How does a small protein grip an exposed strand edge, where backbone amides and carbonyls can pair with water and charged side chains lie beside hydrophobic ones? That is the chemical problem at this site on an isochorismatase-like domain-containing protein from unclassified Hyphomicrobiales. Every structure and outcome here is computed, and none is measured.

Target: MTAVSASQRTLALIDVQNEYIAAGRPFCLAGIGPSLENCRRLLSHARQAGARIIHVKHVGDGPVFRRDSRESAFIDGFEPRSGEISIEKSKLSCYSNPVFAELLDEAAPGAVYVAGYGSTMCCMATVVDAPLFGHKLNFVHDASWARASGDLSEAELHRNAAAIMAIHGVAVTTAAVIDALASDHPTALAG

Starting binder, 64 residues: SRRTITFDAPPGSRRARREAIIRELIRHGISPERAQELLDDGRATLTYEFDDRRNRLRVRVRLD

Predicted complex (target, then binder):
């Protein structure tokens, strides 16, 4: 492929890991259900459309996202398949792993869709960092969710995180992304 | 059955990283032609872990 790989679309799934659904754990997201279903829809349609899939895994040595624990494993159905890429990180931003920026540079000018968890943390850090790398990410705001903090609810924090990220990137919905994936024909675009 | 090959690769060069992956696949008994196919056709699952304190990129290659 030479000058006309412009149709390479990328889905980056950030930290879709058991820590967020494990009952009794401090990062468990009570309201995760609708957004997680949207992550499943995104993954299925991105695979069907032949988009590049990047699975980002947060791992740490502390009590949450502990390396090699059940909680750090990807949620059932979100395991990387053959030909898909995994990035591991221990910091908030996906850009802390230099391979992430390289992959997105390769995808340019194809659209990059970002979904996953948490919207106030790893998603926000990544979307805010993107302009430093010459990237503008499409944050799929209904395929993400936030951890409650103090008196602020999950929904309130998520709504605010999505609004902030829309300043630094492009806010999109799962339905719009699925429509975009379906309307692009890889061979026709390369022409 | 699945097989996983883990090794350290140069963090700053995409080309050197590809060469290291191919070398490691060959070291584990995969023909040069098959190693190229796995990378070109996306038939391997690649995992990248970067340790910024040690400036070390660890690569895991999972084969179907």
């Amino acid at each position: 492929m030479t000058a006309v790989s412009a149709s390479q679309r990328t889905l980056a799934l950030i930290d879709v890991q058991n820590e967020y659904i494990a009952a009794g754990r401090p990062f468990c997201l009570a309201g995760i259900g609708p957004s997680l279903e949207n992550c499943r829809r995104l993954l299925s349609h991105a695979r069907q459309a032949g988009a590049r899939i990047i699975h980002v895994k947060h791992v740490g040595d502390g009590p949450v996202f502990r390396r090699d624990s059940r909680e750090s494993a990807f949620i059932d159905g979100f395991e990387p398949r053959s030909g898909e890429i995994s990035i591991e990180k221990s910091k908030l931003s996906c850009y802390s792993n230099p391979v992430f920026a390289e992959l997105l540079d390769e995808a340019a000018p194809g659209a990059v869709y970002v979904a996953g968890y948490g919207s106030t943390m790893c998603c926000m850090a990544t979307v805010v960092d993107a302009p430093l790398f010459g990237h503008k990410l499409n944050f799929v705001h209904d395929a993400s969710w936030a951890r409650a903090s103090g008196d602020l609810s999950e929904a309130e924090l998520h709504r605010n995180a999505a609004a902030i990220m829309a300043i630094h990137g492009v806010a999109v919905t799962t339905a719009a992304v699925i429509d975009a994936l379906a309307s692009d024909h890889p061979t026709a675009l390369a022409g | 059955s699945r097989r996983t090959i883990t090794f350290d690769a140069p963090p700053g060069s995409r080309r050197a990283r590809r060469e290291a992956i191919i070398r490691e696949l060959i070291r584990h008994g995969i023909s040069p032609e098959r190693a190229q196919e796995l990378l070109d056709d996306g038939r391997a699952t690649l995992t990248y872990e970067f340790d910024d304190r040690r400036n070390r990129l660890r690569v895991r290659v999972r084969l179907d």

The binder's second strand runs along target strand E84 to E88, while its first helix approaches the target helix bearing V99, E102 and E106. Each round alters the reference, the best design so far. Changed residues are always the binder's, and their contact partners are the target's.

## Round 1: position 43

Problem. Loop residue R43 only grazes S82. What is the likely effect of R43K?

Solution. Likely no real change in binding, so the reference stays. The lysine's backbone hydrogen-bonds to S82, but swapping one long cation for another seems to matter little.

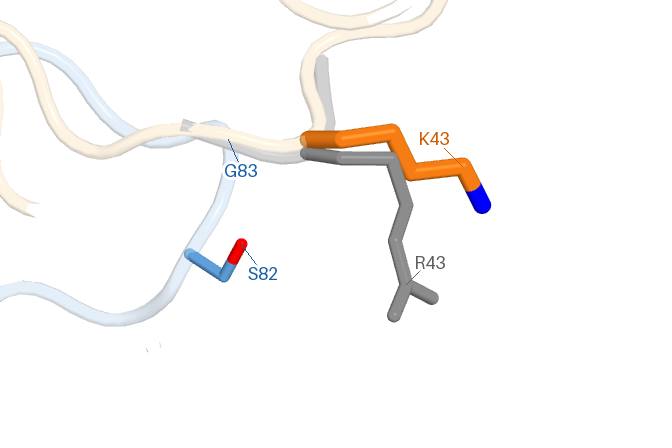
R43K near target S82 and G83, with the old side chain gray, the new one orange and target residues blue. Only one of the repeated predictions is pictured each time, with dashes for its possible hydrogen bonds; the discussion ignores those that don't recur across predictions.

## Round 2: position 44

Problem. A44, in the second strand, pairs backbone to backbone with G83. Is A44E better, worse or the same?

Solution. Worse in prediction, and it is dropped. No reliable binding arrangement emerges, so contacts cannot explain the loss. Perhaps a charged side chain is hard to accommodate where the strands meet.

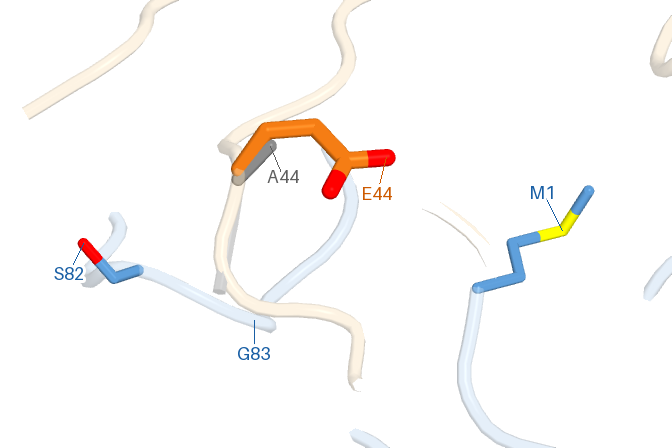
A44E with target M1, S82 and G83.

## Round 3: position 14

Problem. R14, in the first helix, rests against E106 and forms a salt bridge with it. Does R14S give the target a stronger partner?

Solution. Yes, a stronger predicted partner, and the new reference. Serine hydrogen-bonds to E106. A short polar group may satisfy this glutamate without the cost of immobilizing a long, flexible arginine.

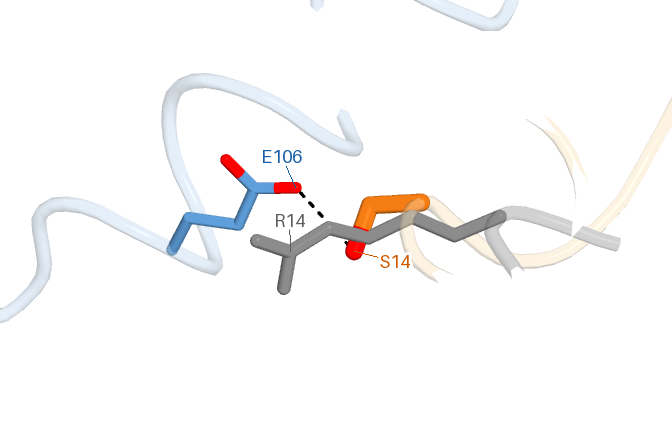
R14S with target E106.

## Round 4: positions 49 and 57

Problem. Strand residue E49 bridges to R67 but lies against the similarly charged E88. L57, in the third strand, contacts V99. Is E49I with L57R a good or bad idea?

Solution. Neither: predicted binding holds steady, and the reference stays. I49 keeps the E88 contact without either charge interaction. R57 leaves V99 for P98 and a salt bridge with E102, while binder T45 loses its hydrogen bonds to R81 and S82. Gains and losses may cancel.

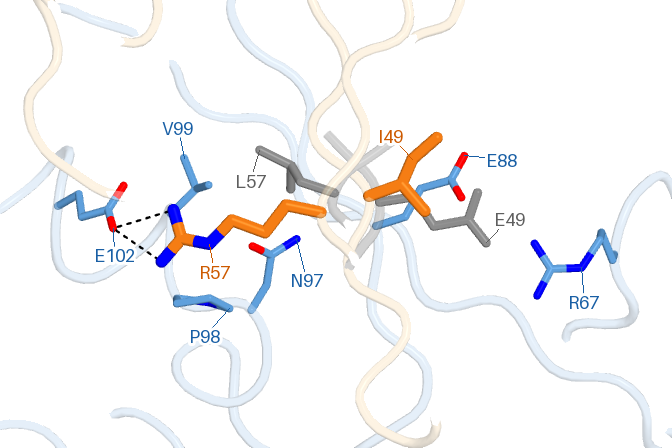
E49I and L57R with target R67, E88, P98, V99 and E102.

## Round 5: positions 12 and 17

Problem. Loop residue G12 skims E102. Helix residue R17 lies against V99 and forms a salt bridge with E102. What is the likely effect of G12D with R17A?

Solution. Likely a loss in binding, so neither is kept. D12 still just brushes E102, and A17 has no lasting contact, although binder S14 gains contacts with E102. Removing a cation and adding an anion near this glutamate could both hurt.

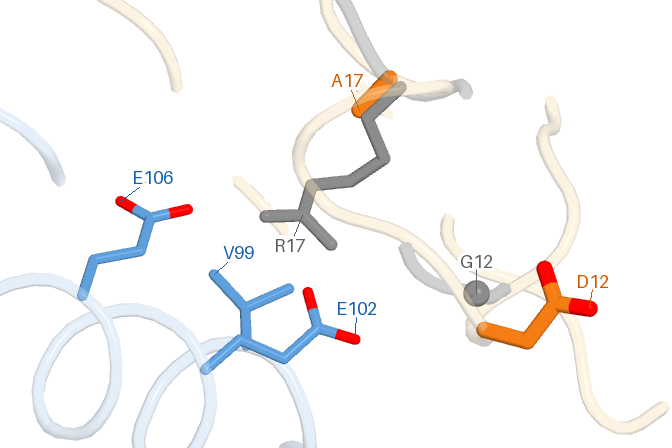
R17A and G12D with target V99, E102 and E106.

## Round 6: positions 48 and 62

Problem. Strand residue Y48 contacts I85 and V99, and its backbone bonds to S86, E88 and N97. R62, in the third strand, hydrogen-bonds to the P80 backbone. Is Y48F with R62S better, worse or the same?

Solution. The pair is computed to be worse and is discarded. F48 preserves the tyrosine's contacts and adds I87, whereas S62 loses touch with the target. The missing P80 bond is a plausible cause, but the missing tyrosine hydroxyl could also matter.

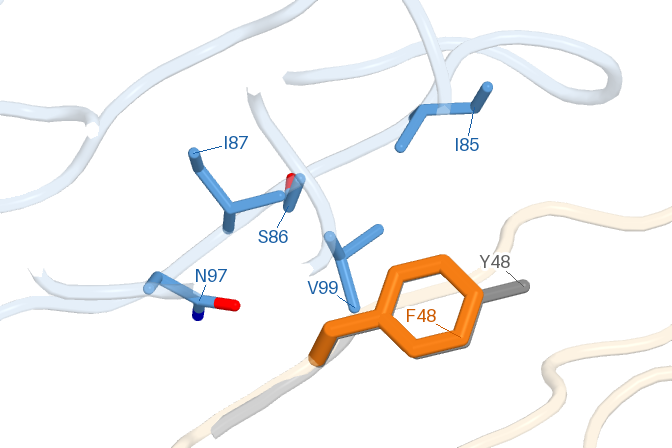
Y48F with target I85, S86, I87, N97 and V99.

## Round 7: positions 42 and 50

Problem. Loop residue G42 bonds to the G83 backbone, and strand residue F50 rests on N97 and P98. Do G42E and F50Y make a stronger partner?

Solution. No, a weaker predicted one, so the reference stays. E42 keeps the backbone bond and presses against G83, and Y50 retains the ring's contacts. Binder S13 gains a backbone bond to E102, while binder T45 loses its bond to S82. The loop may need glycine's flexibility, though neither change is isolated.

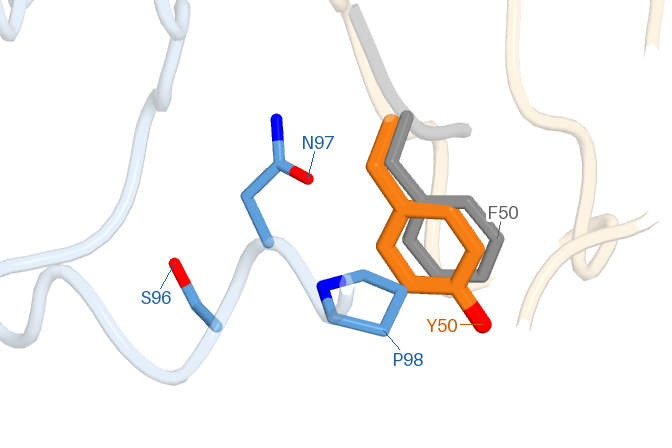
F50Y with target S96, N97 and P98.

## Round 8: position 25

Problem. L25, in the first helix, has no lasting target contact. Is L25F a good or bad idea?

Solution. Neither; modelled binding barely moves, and leucine stays. Phenylalanine also misses the target, so its extra bulk presumably has little bearing on the interface.

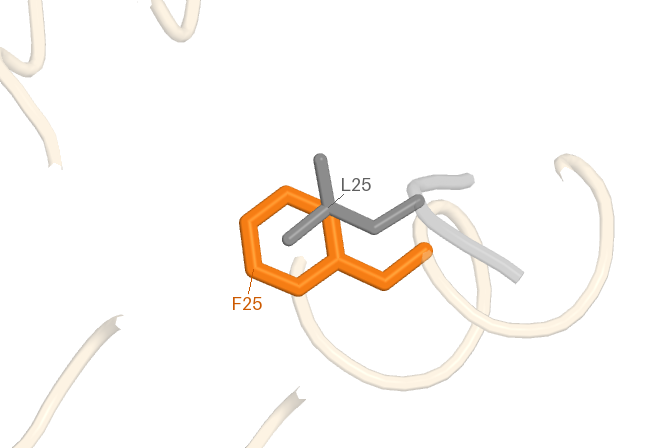
L25F, with no target residue close enough to draw.

## Round 9: positions 44 and 46

Problem. Strand residues A44 and L46 pair with the backbones of G83 and S86, respectively. What is the likely effect of A44N with L46T?

Solution. Likely a large loss in binding, and both are dropped. The complex has no dependable arrangement from which to read contacts. Making both side chains polar may undermine the hydrophobic packing that holds this strand in place.

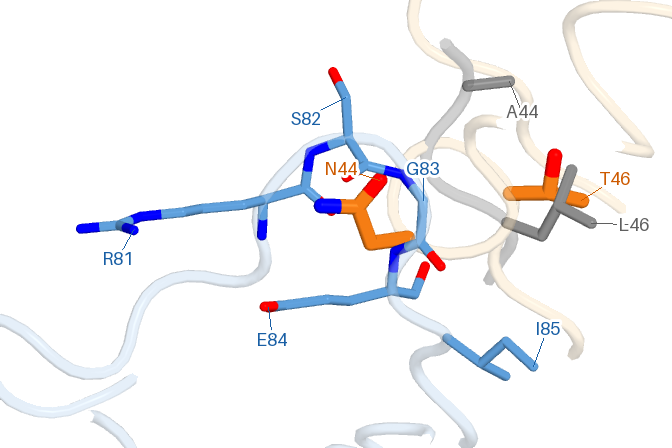
A44N and L46T laid onto the earlier design's pose, with target R81 through I85.

## Round 10: positions 14 and 17

Problem. In the helix, S14 hydrogen-bonds to E106, and R17 engages V99 and E102. Is S14F with R17S better, worse or the same?

Solution. Worse, by prediction, so the reference stands. F14 settles against P98, and S17 makes no stable contact. Binder R15 picks up a salt bridge with E106, while binder E49 stops resting on E88. The new contacts apparently cannot replace the helix's original ones.

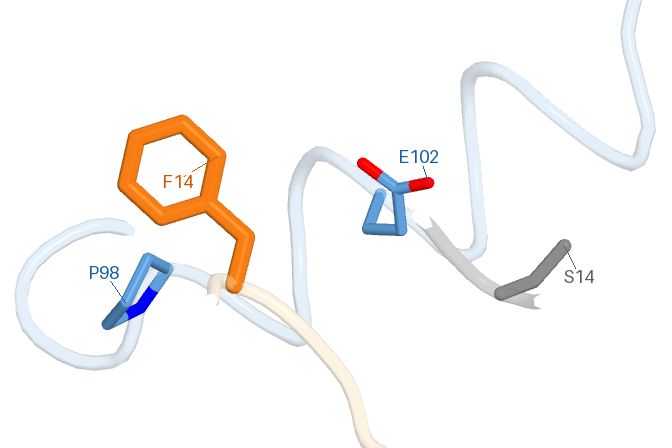
S14F with target P98 and E102, the old binder laid onto the new pose.

## Round 11: position 52

Problem. Loop residue D52 forms a salt bridge with K91. Does D52Q make a stronger partner?

Solution. No, an equivalent one in the model, and aspartate stays. Glutamine scarcely reaches K91. The bridge seems to contribute little, as is common for ion pairs surrounded by water.

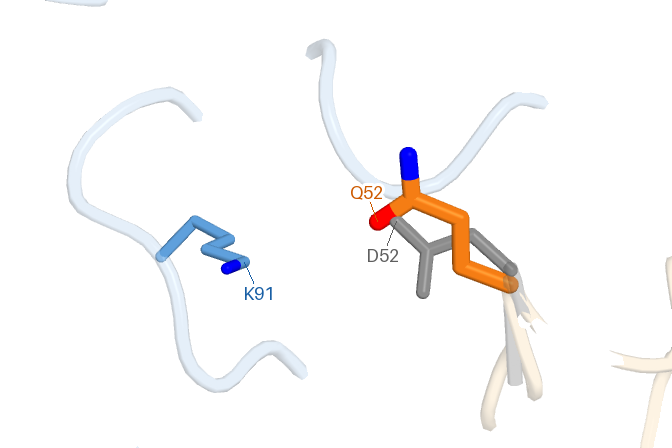
D52Q with target K91.

## Round 12: positions 45 and 49

Problem. In the second strand, T45 hydrogen-bonds to the backbones of R81 and S82, while E49 bridges to R67 and lies against E88. Is T45V with E49R a good or bad idea?

Solution. A good idea: predicted affinity rises, and this becomes the reference. V45 nestles against P80 and R81. R49 lies along R67 and E88, despite sharing R67's charge, and binder R60 loses its salt bridge with E88. Better nonpolar packing or relief of repulsion from E88 could explain the gain, but the credit cannot be divided.

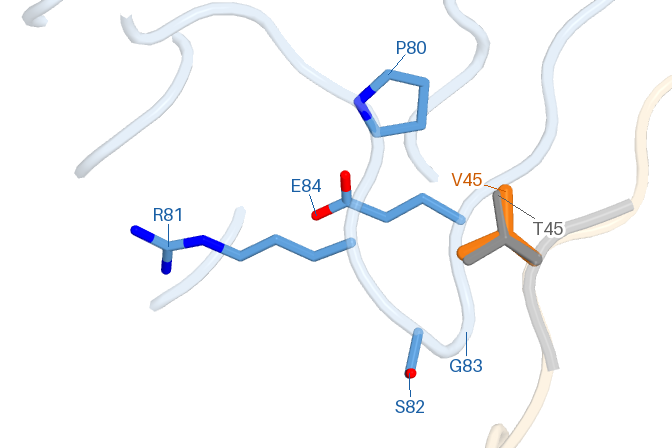
T45V with target P80 through E84.

## Round 13: position 64

Problem. The terminal residue D64 hydrogen-bonds to S82. What is the likely effect of D64N?

Solution. Likely no real change in binding, so D64 remains. Asparagine keeps the bond, suggesting that the side chain's charge is unnecessary here.

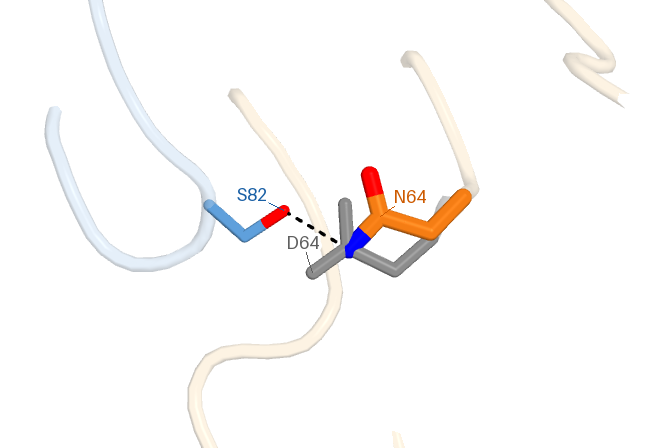
D64N with target S82.

## Round 14: positions 44 and 50

Problem. At opposite ends of the second strand, A44 pairs with G83 and F50 rests on N97 and P98. Is A44V with F50Y better, worse or the same?

Solution. Better in prediction, and both enter the reference. The contacts are unchanged and do not explain the gain. Valine is nonpolar and favors strands, so it may steady the pairing, unlike the glutamate and asparagine tried here. F50Y also appears in round 7's loss, leaving its own effect unresolved.

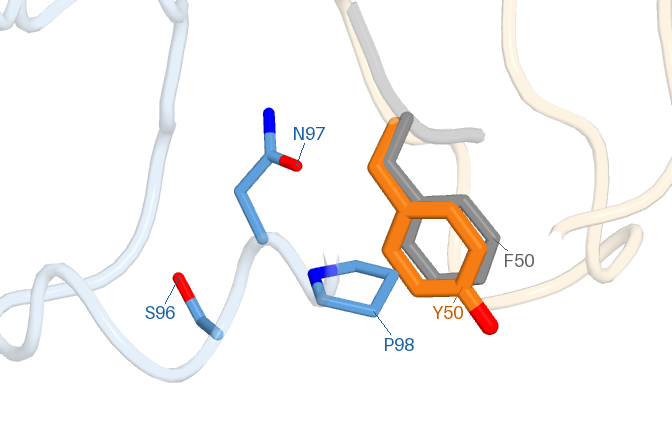
F50Y with target S96, N97 and P98.

## Round 15: positions 16 and 46

Problem. Helix residue A16 makes no lasting target contact, and strand residue L46 pairs with the backbones of E84 and S86. Do A16Q and L46V make a stronger partner?

Solution. Yes, a stronger predicted partner, which becomes the reference. Q16 stays off the target, V46 retains only the S86 pairing, and binder S14 no longer packs against E106, so contacts do not account for the gain. Valine may support the strand while remaining hydrophobic, unlike round 9's similarly shaped threonine, though Q16 could also contribute.

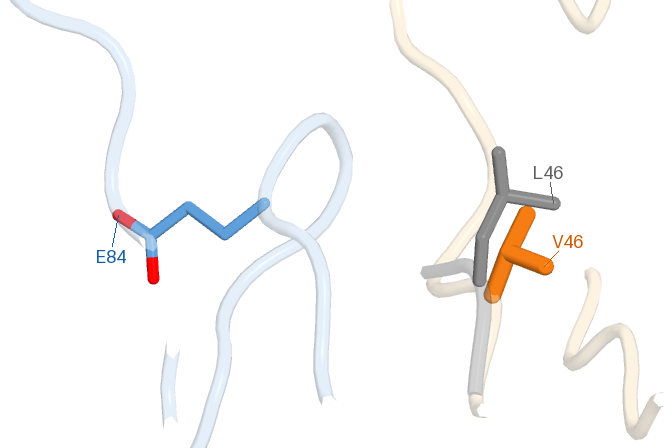
L46V with target E84.

## Round 16: position 53

Problem. Loop residue R53 has no persistent target contact. Is R53A a good or bad idea?

Solution. Neither; computed binding is about level, and the reference stays. Alanine is equally out of contact, so this charge appears dispensable.

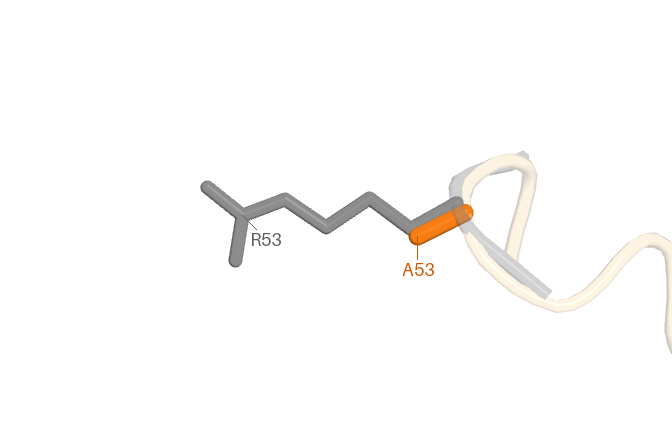
R53A, with no target residue near enough to draw.

## Round 17: position 17

Problem. Helix residue R17 lies against V99 and bridges to E102. What is the likely effect of R17G?

Solution. Likely a loss in binding, so arginine stays. Glycine loses both contacts, although binder P11 now touches P98 and binder S14 packs against E106. Glycine may also loosen the helix, but the losses in variants carrying alanine or serine here suggest that arginine's reach and charge matter.

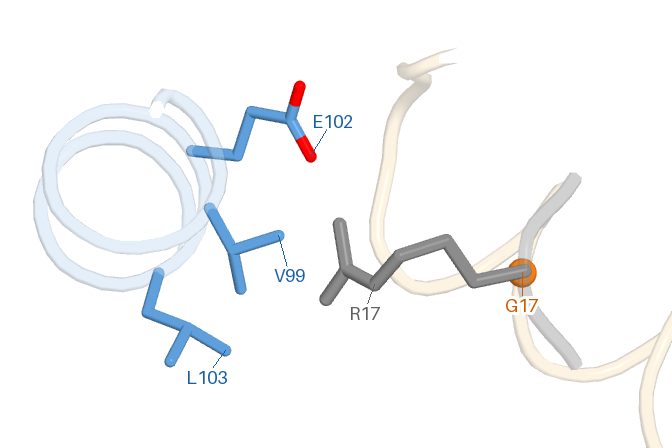
R17G with target V99, E102 and L103.

## What the target wants

The best design comes from round 15 and carries R14S, A16Q, A44V, T45V, L46V, E49R and F50Y. It is predicted to bind far better than the start, with a confidently modelled interface.

Final binder: SRRTITFDAPPGSSRQRREAIIRELIRHGISPERAQELLDDGRVVVTYRYDDRRNRLRVRVRLD

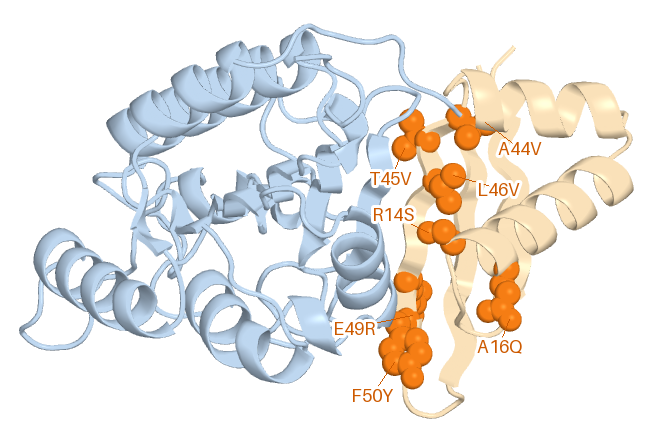
The final complex, with the target pale blue, the binder pale orange and side chains that differ from the start as orange spheres.

The predictions favor a binder strand whose backbone pairs with target G83, S86 and E88, with nonpolar, strand-friendly valines at binder positions 44 to 46. Aromatic rings at 48 and 50 cover the target's I85, I87 and V99 and its N97 and P98, respectively. Arginine at 49 is accommodated beside target R67 and E88. Most of these preferences come from paired changes, so individual contributions remain uncertain.

On the binder's helix, the predictions favor a small polar residue at 14 and a long cation at 17, facing target E102 and E106. The charges at binder positions 52, 53 and 64 appear optional. They disfavor shortening R17 or putting polar side chains at 44 and, less certainly, 46, and they suggest caution in replacing binder G42 or R62.